Researcher: The target is the PapB/FocB family fimbrial expression transcriptional regulator from Escherichia coli.

Target sequence: MNIEQGALLCGKVDQELFYILLEISPIHSEKVMLAMRDYLVHGHSRRDVCNRYGLNNGYFSVSISRLIRINQLIIAALPYYPDSIKIFGGEGKYTRTILNKNWV

Starting nanobody, numbered sequentially: EVQLVESGGGLVQAGGSLGLSCSASGLTVELYVMGWYRQAPGKQREFVARIRLTGTTNYADTVKGRFTISRDNAKNTVYLQMNSLKPEDTAVYYCSSGRLGGGTYWGQGTLVTVSS

Computed backbone of the complex, before any changes:
Amino acid sequence: MNIEQGALLCGKVDQELFYILLEISPIHSEKVMLAMRDYLVHGHSRRDVCNRYGLNNGYFSVSISRLIRINQLIIAALPYYPDSIKIFGGEGKYTRTILNKNWV
Amino acid sequence: EVQLVESGGGLVQAGGSLGLSCSASGLTVELYVMGWYRQAPGKQREFVARIRLTGTTNYADTVKGRFTISRDNAKNTVYLQMNSLKPEDTAVYYCSSGRLGGGTYWGQGTLVTVSS
């Protein structure tokens, strides 16, 4: 049972990880983005961030679930990268074999 | 309403330096992939530099080592420092912002002319 696999806990998410997840996500609302940052990175309570930004609690929960799913997929993809990306716990690098340097 | 306003363009001699600014309103620059593109007369718009939410930067090969993109989140502004300028750098420079699934926003552009 992987109840903590890919979990994103209040105040326990590194800001750089949060921004990676956010960039991948389809979330467009700035107030939702800022609320999620305040919650996941800075540890403000769910009640406080939803009140601060005027957010529906259910909508906020759906948005968090979207980031959790993205994080779970990233974790599921790890076995498919070469061991040459071995600093992955501290200073990860992507091999250029699967990334183009200049797409927009 | 999102608005990106470029400034700092002008005439500069080859070998010189010039700093461009992109002031944003209607979006928070830290939450977007911000970038610079340029378009010379008769050519397609081409990528110059980008800065991601994390602060990670990327550059076109033609400008690596000469140009630096940076971001000041407190001023909601993105910069392009251009050193060792060449006549080939002459173009209209555009600020851009984007995210997956959202539209790309563009500024009006600022003209940079590099004379020999």

Modeller: All structures and binding outcomes here are computed rather than measured.

Researcher: What does the first trial, E30Y in the binder's CDR1, do?

Modeller: It gives a predicted gain and becomes the current lead. The glutamate hydrogen-bonded to target Tyr19 and formed a salt bridge with Arg37. The tyrosine only grazes those residues and Leu34, so the contacts don't explain the improvement.

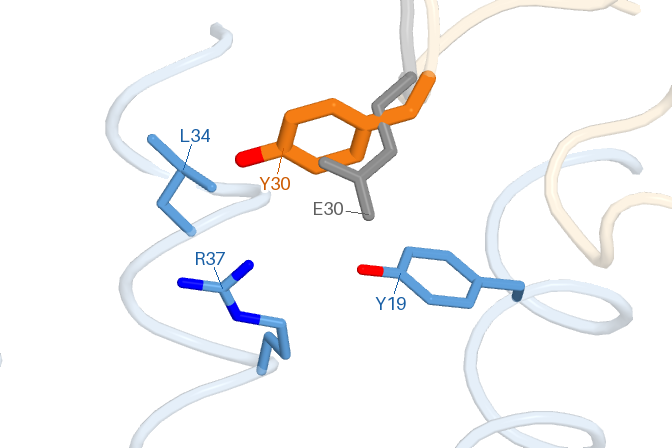
E30Y beside target Tyr19, Leu34 and Arg37, with the old side chain gray, the new one orange and the target's residues blue. Here and below, any dashes link polar atoms that lie close in one sampled model; the text counts only contacts that most of the models share.

Researcher: With Tyr30 in place, what about G102H in CDR3?

Modeller: The prediction is essentially unchanged, so Gly102 stays. The glycine hardly reached target His28, whereas histidine rests against it and hydrogen-bonds to it. Binder Tyr30 also settles against target Leu34. Added contacts evidently need not improve a design.

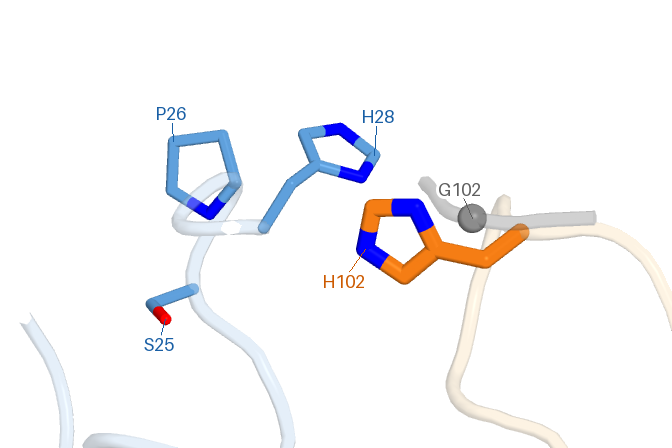
G102H with target Ser25, Pro26 and His28.

Researcher: And Y30D, putting an acid back in CDR1?

Modeller: It underperforms the current lead in silico. Aspartate recovers the hydrogen bond to target Tyr19 and the salt bridge with Arg37. However, binder Leu31 and Tyr32 stop packing against target Glu30, and binder Thr54 leaves target Glu16. Both acids trail tyrosine, suggesting that pairing with Arg37's charge is not the priority here.

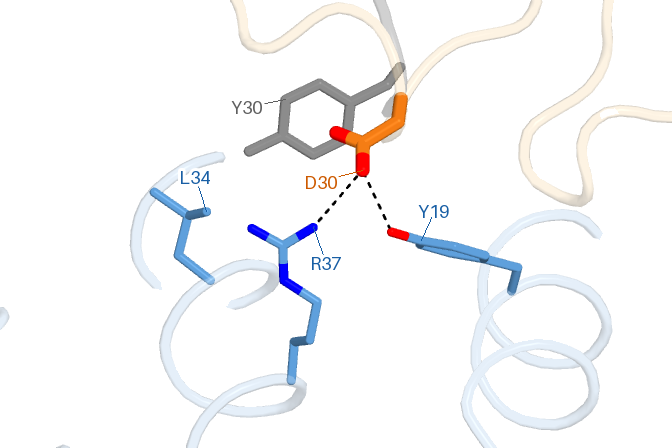
Y30D with target Tyr19, Leu34 and Arg37.

Researcher: How does T28K, also in CDR1, fare?

Modeller: It is less likely to bind, by the model. Threonine hydrogen-bonded to target Glu30 through both backbone and side chain. Lysine keeps the backbone bond, makes a salt bridge instead and reaches target Leu34, while binder Leu100 loses target Ile24. A short hydroxyl side chain may hold this spot better than a long, flexible, charged one.

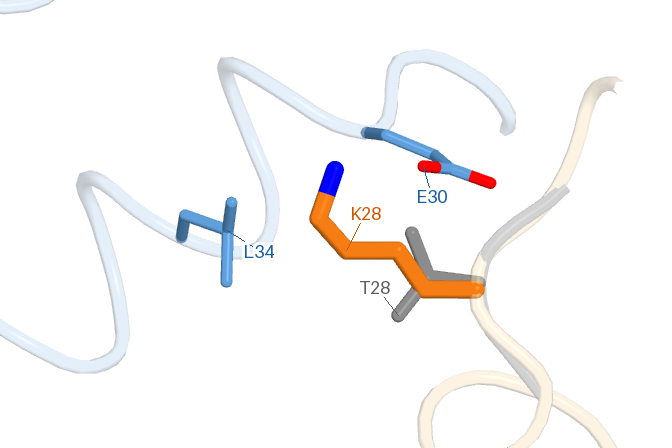
T28K with target Glu30 and Leu34.

Researcher: What happens with L100F in CDR3?

Modeller: It comes out level in silico, and Leu100 is retained. Both side chains lie against target Ile24, so the larger ring seems to offer this hydrophobic spot nothing extra.

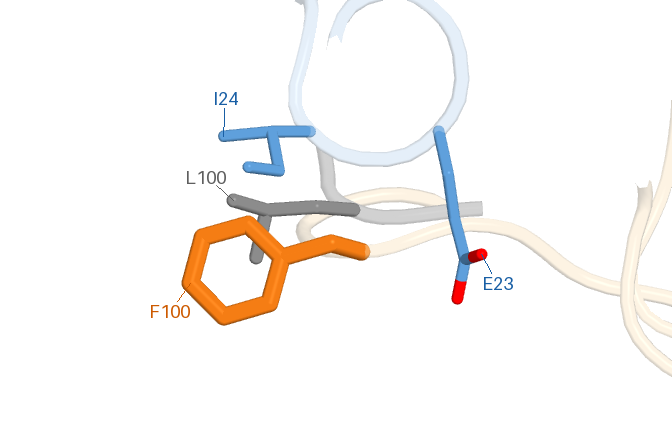
L100F with target Glu23 and Ile24.

Researcher: And its neighbour, with R99W?

Modeller: That brings a large predicted loss. Arginine hydrogen-bonded to the target backbone at Leu22, Ser25 and Ile27, where a helix gives way to a loop. Tryptophan keeps only the Ser25 bond, though it presses against His28 and Met33. A rigid ring probably cannot replace a flexible, positively charged donor among those backbone carbonyls.

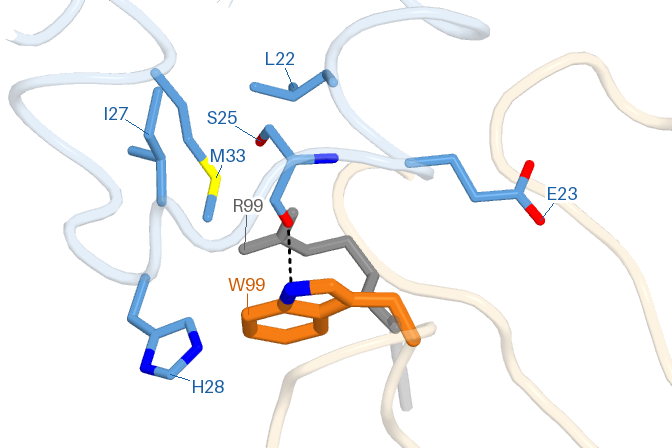
R99W with target Leu22, Glu23, Ser25, Ile27, His28 and Met33.

Researcher: What about R99K and G102L together?

Modeller: The pair is predicted to bind more tightly, and both join Tyr30 in the current lead. Lysine preserves arginine's backbone bonds, adds a bond to the side chain of target Ser25 and lies along Met33. Leu102 covers target His28, which glycine scarcely reached. Binder Leu100 trades its Ile24 contact for a backbone hydrogen bond to His28, and Tyr30 meets target Leu34. Neither mutation appears alone, so the credit can't be divided.

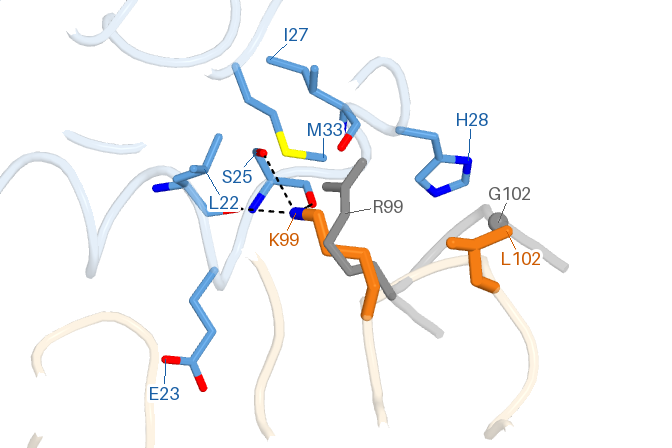
R99K and G102L with target Leu22, Glu23, Ser25, Ile27, His28 and Met33.

Researcher: How does Y30F fare alongside R52Q in CDR2?

Modeller: This variant is predicted to bind far more weakly. In the current lead, Tyr30 rests on target Tyr19 and Leu34 and hydrogen-bonds to Arg37. Phenylalanine keeps the packing but lacks the hydroxyl for that bond. Glutamine still touches target Glu23, but without arginine's salt bridge. Binder Leu100 also swaps its His28 bond for contact with Ile24. Either mutation, or both, could be responsible.

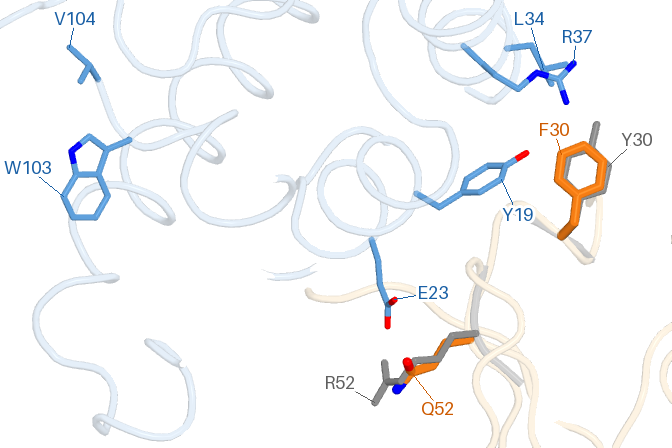
Y30F and R52Q with target Tyr19, Glu23, Leu34 and Arg37.

Researcher: What does G101N do in CDR3?

Modeller: The result is a predicted loss. Glycine only brushed target His28, and asparagine finds no lasting partner. Meanwhile, binder Leu100 and Leu102 both lose their hold on His28, and Thr54 leaves target Tyr19. Glycine may permit a loop shape that positions its neighbours.

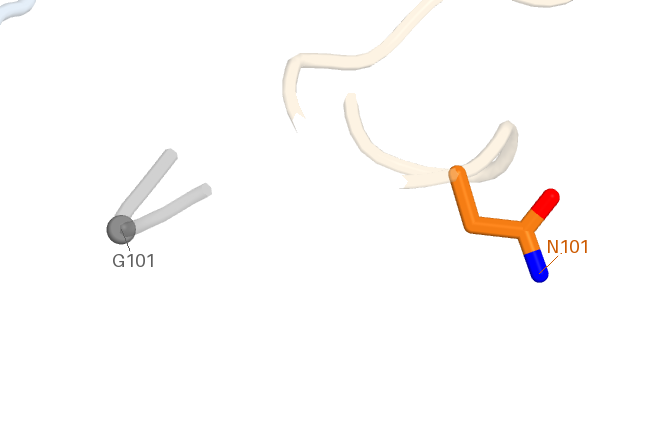
G101N, with no target residue close enough to be drawn.

Researcher: And L31I in CDR1?

Modeller: By the model, it is much less likely to bind. Isoleucine touches the same target residues as leucine: Glu30, Met33 and Leu34. Binder Tyr32 stops packing against target Glu30, while Tyr30 gains packing with Arg37. These shifts hardly explain so large a drop, though branching nearer the backbone may fit this helix poorly.

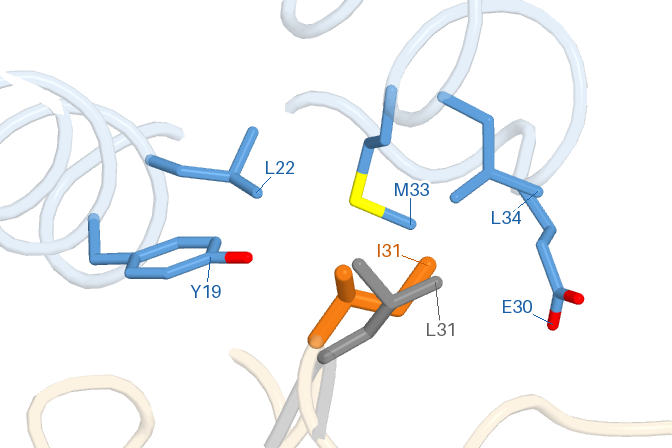
L31I with target Tyr19, Leu22, Glu30, Met33 and Leu34.

Researcher: What comes of combining L27G and Y32L in that loop?

Modeller: They underperform badly in silico. No reliable bound arrangement emerges, so new contacts can't be described. Previously, binder Leu27 just grazed target Glu30, while Tyr32 lay against it and hydrogen-bonded to it. Losing that bond could matter, as could a loop loosened by glycine, but the effects aren't separable.

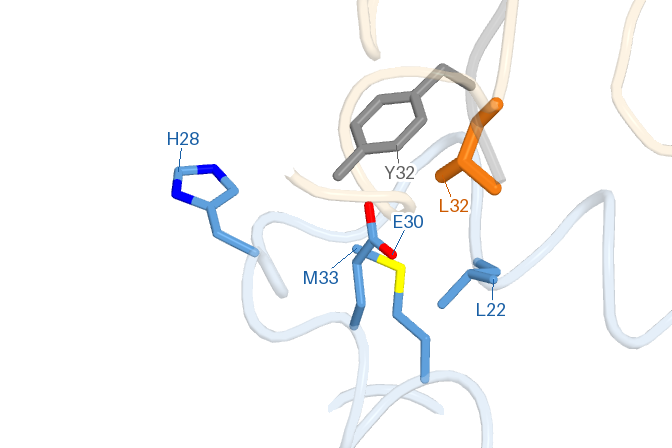
Y32L, laid onto the earlier design's pose, with target Leu22, His28, Glu30 and Met33.

Researcher: What about Y30W with T56K in CDR2?

Modeller: Predicted binding is weaker. Tryptophan keeps none of tyrosine's steady contacts with target Tyr19, Leu34 and Arg37. Binder Leu31 also loses Leu34, and Thr54 loses Tyr19. Lysine forms a salt bridge with target Glu16 where threonine had no stable partner. The bulkier ring may fit poorly, but neither mutation is isolated.

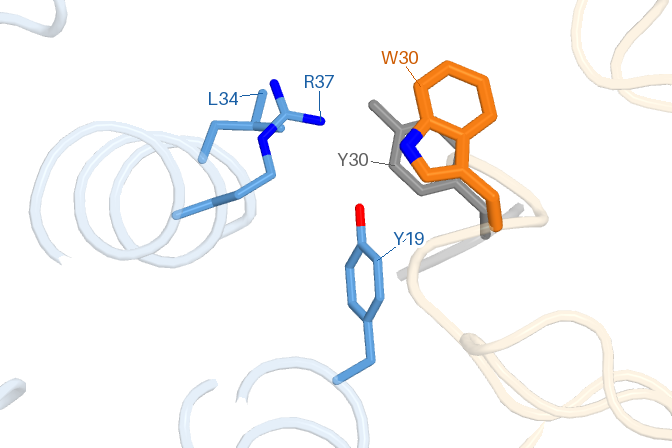
Y30W with target Tyr19, Leu34 and Arg37.

Researcher: How does T54V in CDR2 compare?

Modeller: It makes no real predicted difference, so Thr54 remains. Threonine sat against target Glu16 and Tyr19, while the similarly sized valine touches Glu16 and Ile20. Elsewhere, binder Arg71 meets target Trp103 and Tyr30 leaves target Leu34. The threonine hydroxyl appears dispensable.

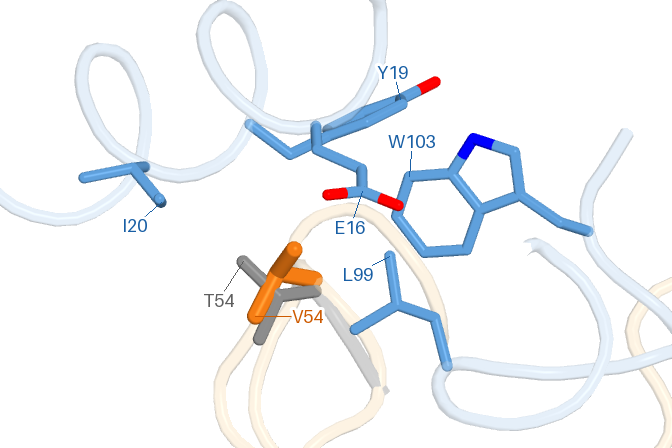
T54V with target Glu16, Tyr19, Ile20, Leu99 and Trp103.

Researcher: And L100I in CDR3?

Modeller: It outperforms the current lead in silico and takes its place. Leucine had the backbone hydrogen bond to target His28 but had lost Ile24. Isoleucine holds both at once, and binder Lys99 now leans on His28 too. Its shape may let it reach Ile24 without pulling the loop away.

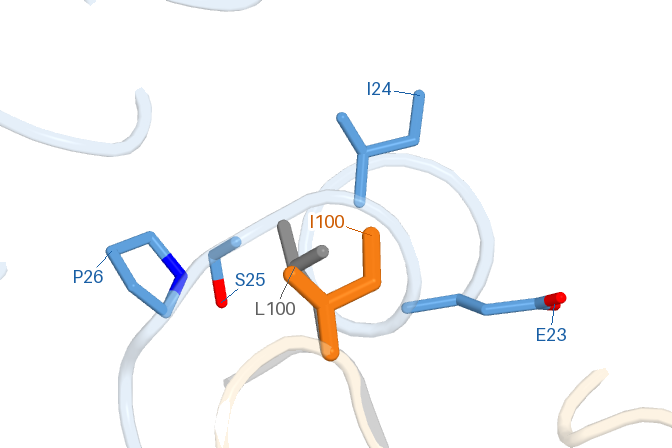
L100I with target Glu23, Ile24, Ser25 and Pro26.

Researcher: What does L53V do in CDR2?

Modeller: The predicted loss is large. Leucine nestled against target Tyr19, Leu22 and Glu23, and the shorter valine no longer reaches Leu22. That probably leaves a hydrophobic hollow on the helix underfilled.

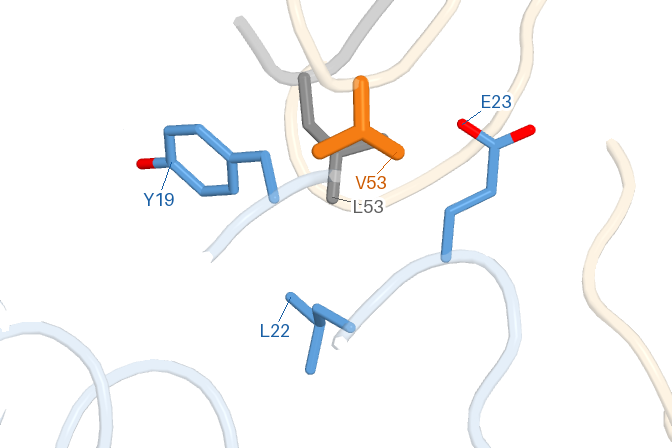
L53V with target Tyr19, Leu22 and Glu23.

Researcher: And G55R, in the same loop?

Modeller: Predicted binding stays about the same, and Gly55 is kept. Neither residue engages the target consistently, so the added charge seems to have nothing to work on.

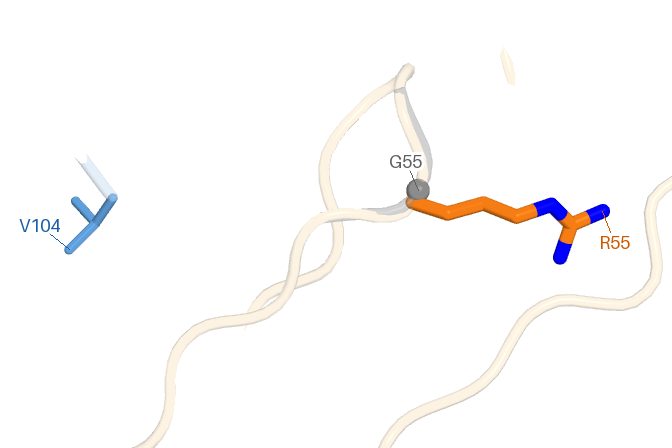
G55R with target Val104.

Researcher: Which design is best overall?

Modeller: The one carrying E30Y, R99K, L100I and G102L. It has a confidently modelled interface and is predicted to bind far more tightly than the starting nanobody.

Its sequence: EVQLVESGGGLVQAGGSLGLSCSASGLTVYLYVMGWYRQAPGKQREFVARIRLTGTTNYADTVKGRFTISRDNAKNTVYLQMNSLKPEDTAVYYCSSGKIGLGTYWGQGTLVTVSS

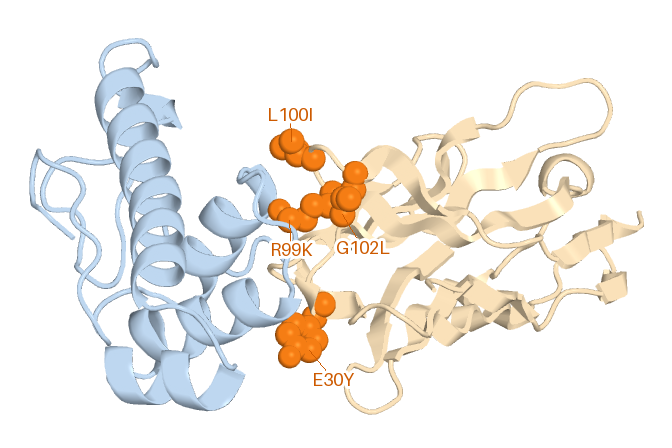
The whole final complex, with the target pale blue, the binder pale orange and side chains that differ from the start as orange spheres.

Researcher: So what does this target want from a binder?

Modeller: The predictions favor closely fitted hydrophobic side chains against its helices, particularly leucine at binder positions 31 and 53. At binder position 30 they prefer tyrosine to an acid, with the ring against target Tyr19 and Leu34 and the hydroxyl toward Arg37. Binder Thr28 and Tyr32 supply hydrogen bonds to target Glu30, and Arg52 pairs with target Glu23, although Tyr32 and Arg52 were only changed alongside other mutations.

In CDR3, the predictions favor a flexible, positively charged donor at 99 for the target backbone from Leu22 to Ile27. It is followed by isoleucine at 100 against target Ile24, glycine at 101 and, less certainly, leucine at 102 against target His28. Positions 54 and 55 tolerate the substitutions tried.

The predictions argue against a bulky ring at 99, a side chain at 101, and even modest reshaping of Leu31 or Leu53. They also argue against giving up a good fit for a salt bridge, as with Lys28 or Asp30.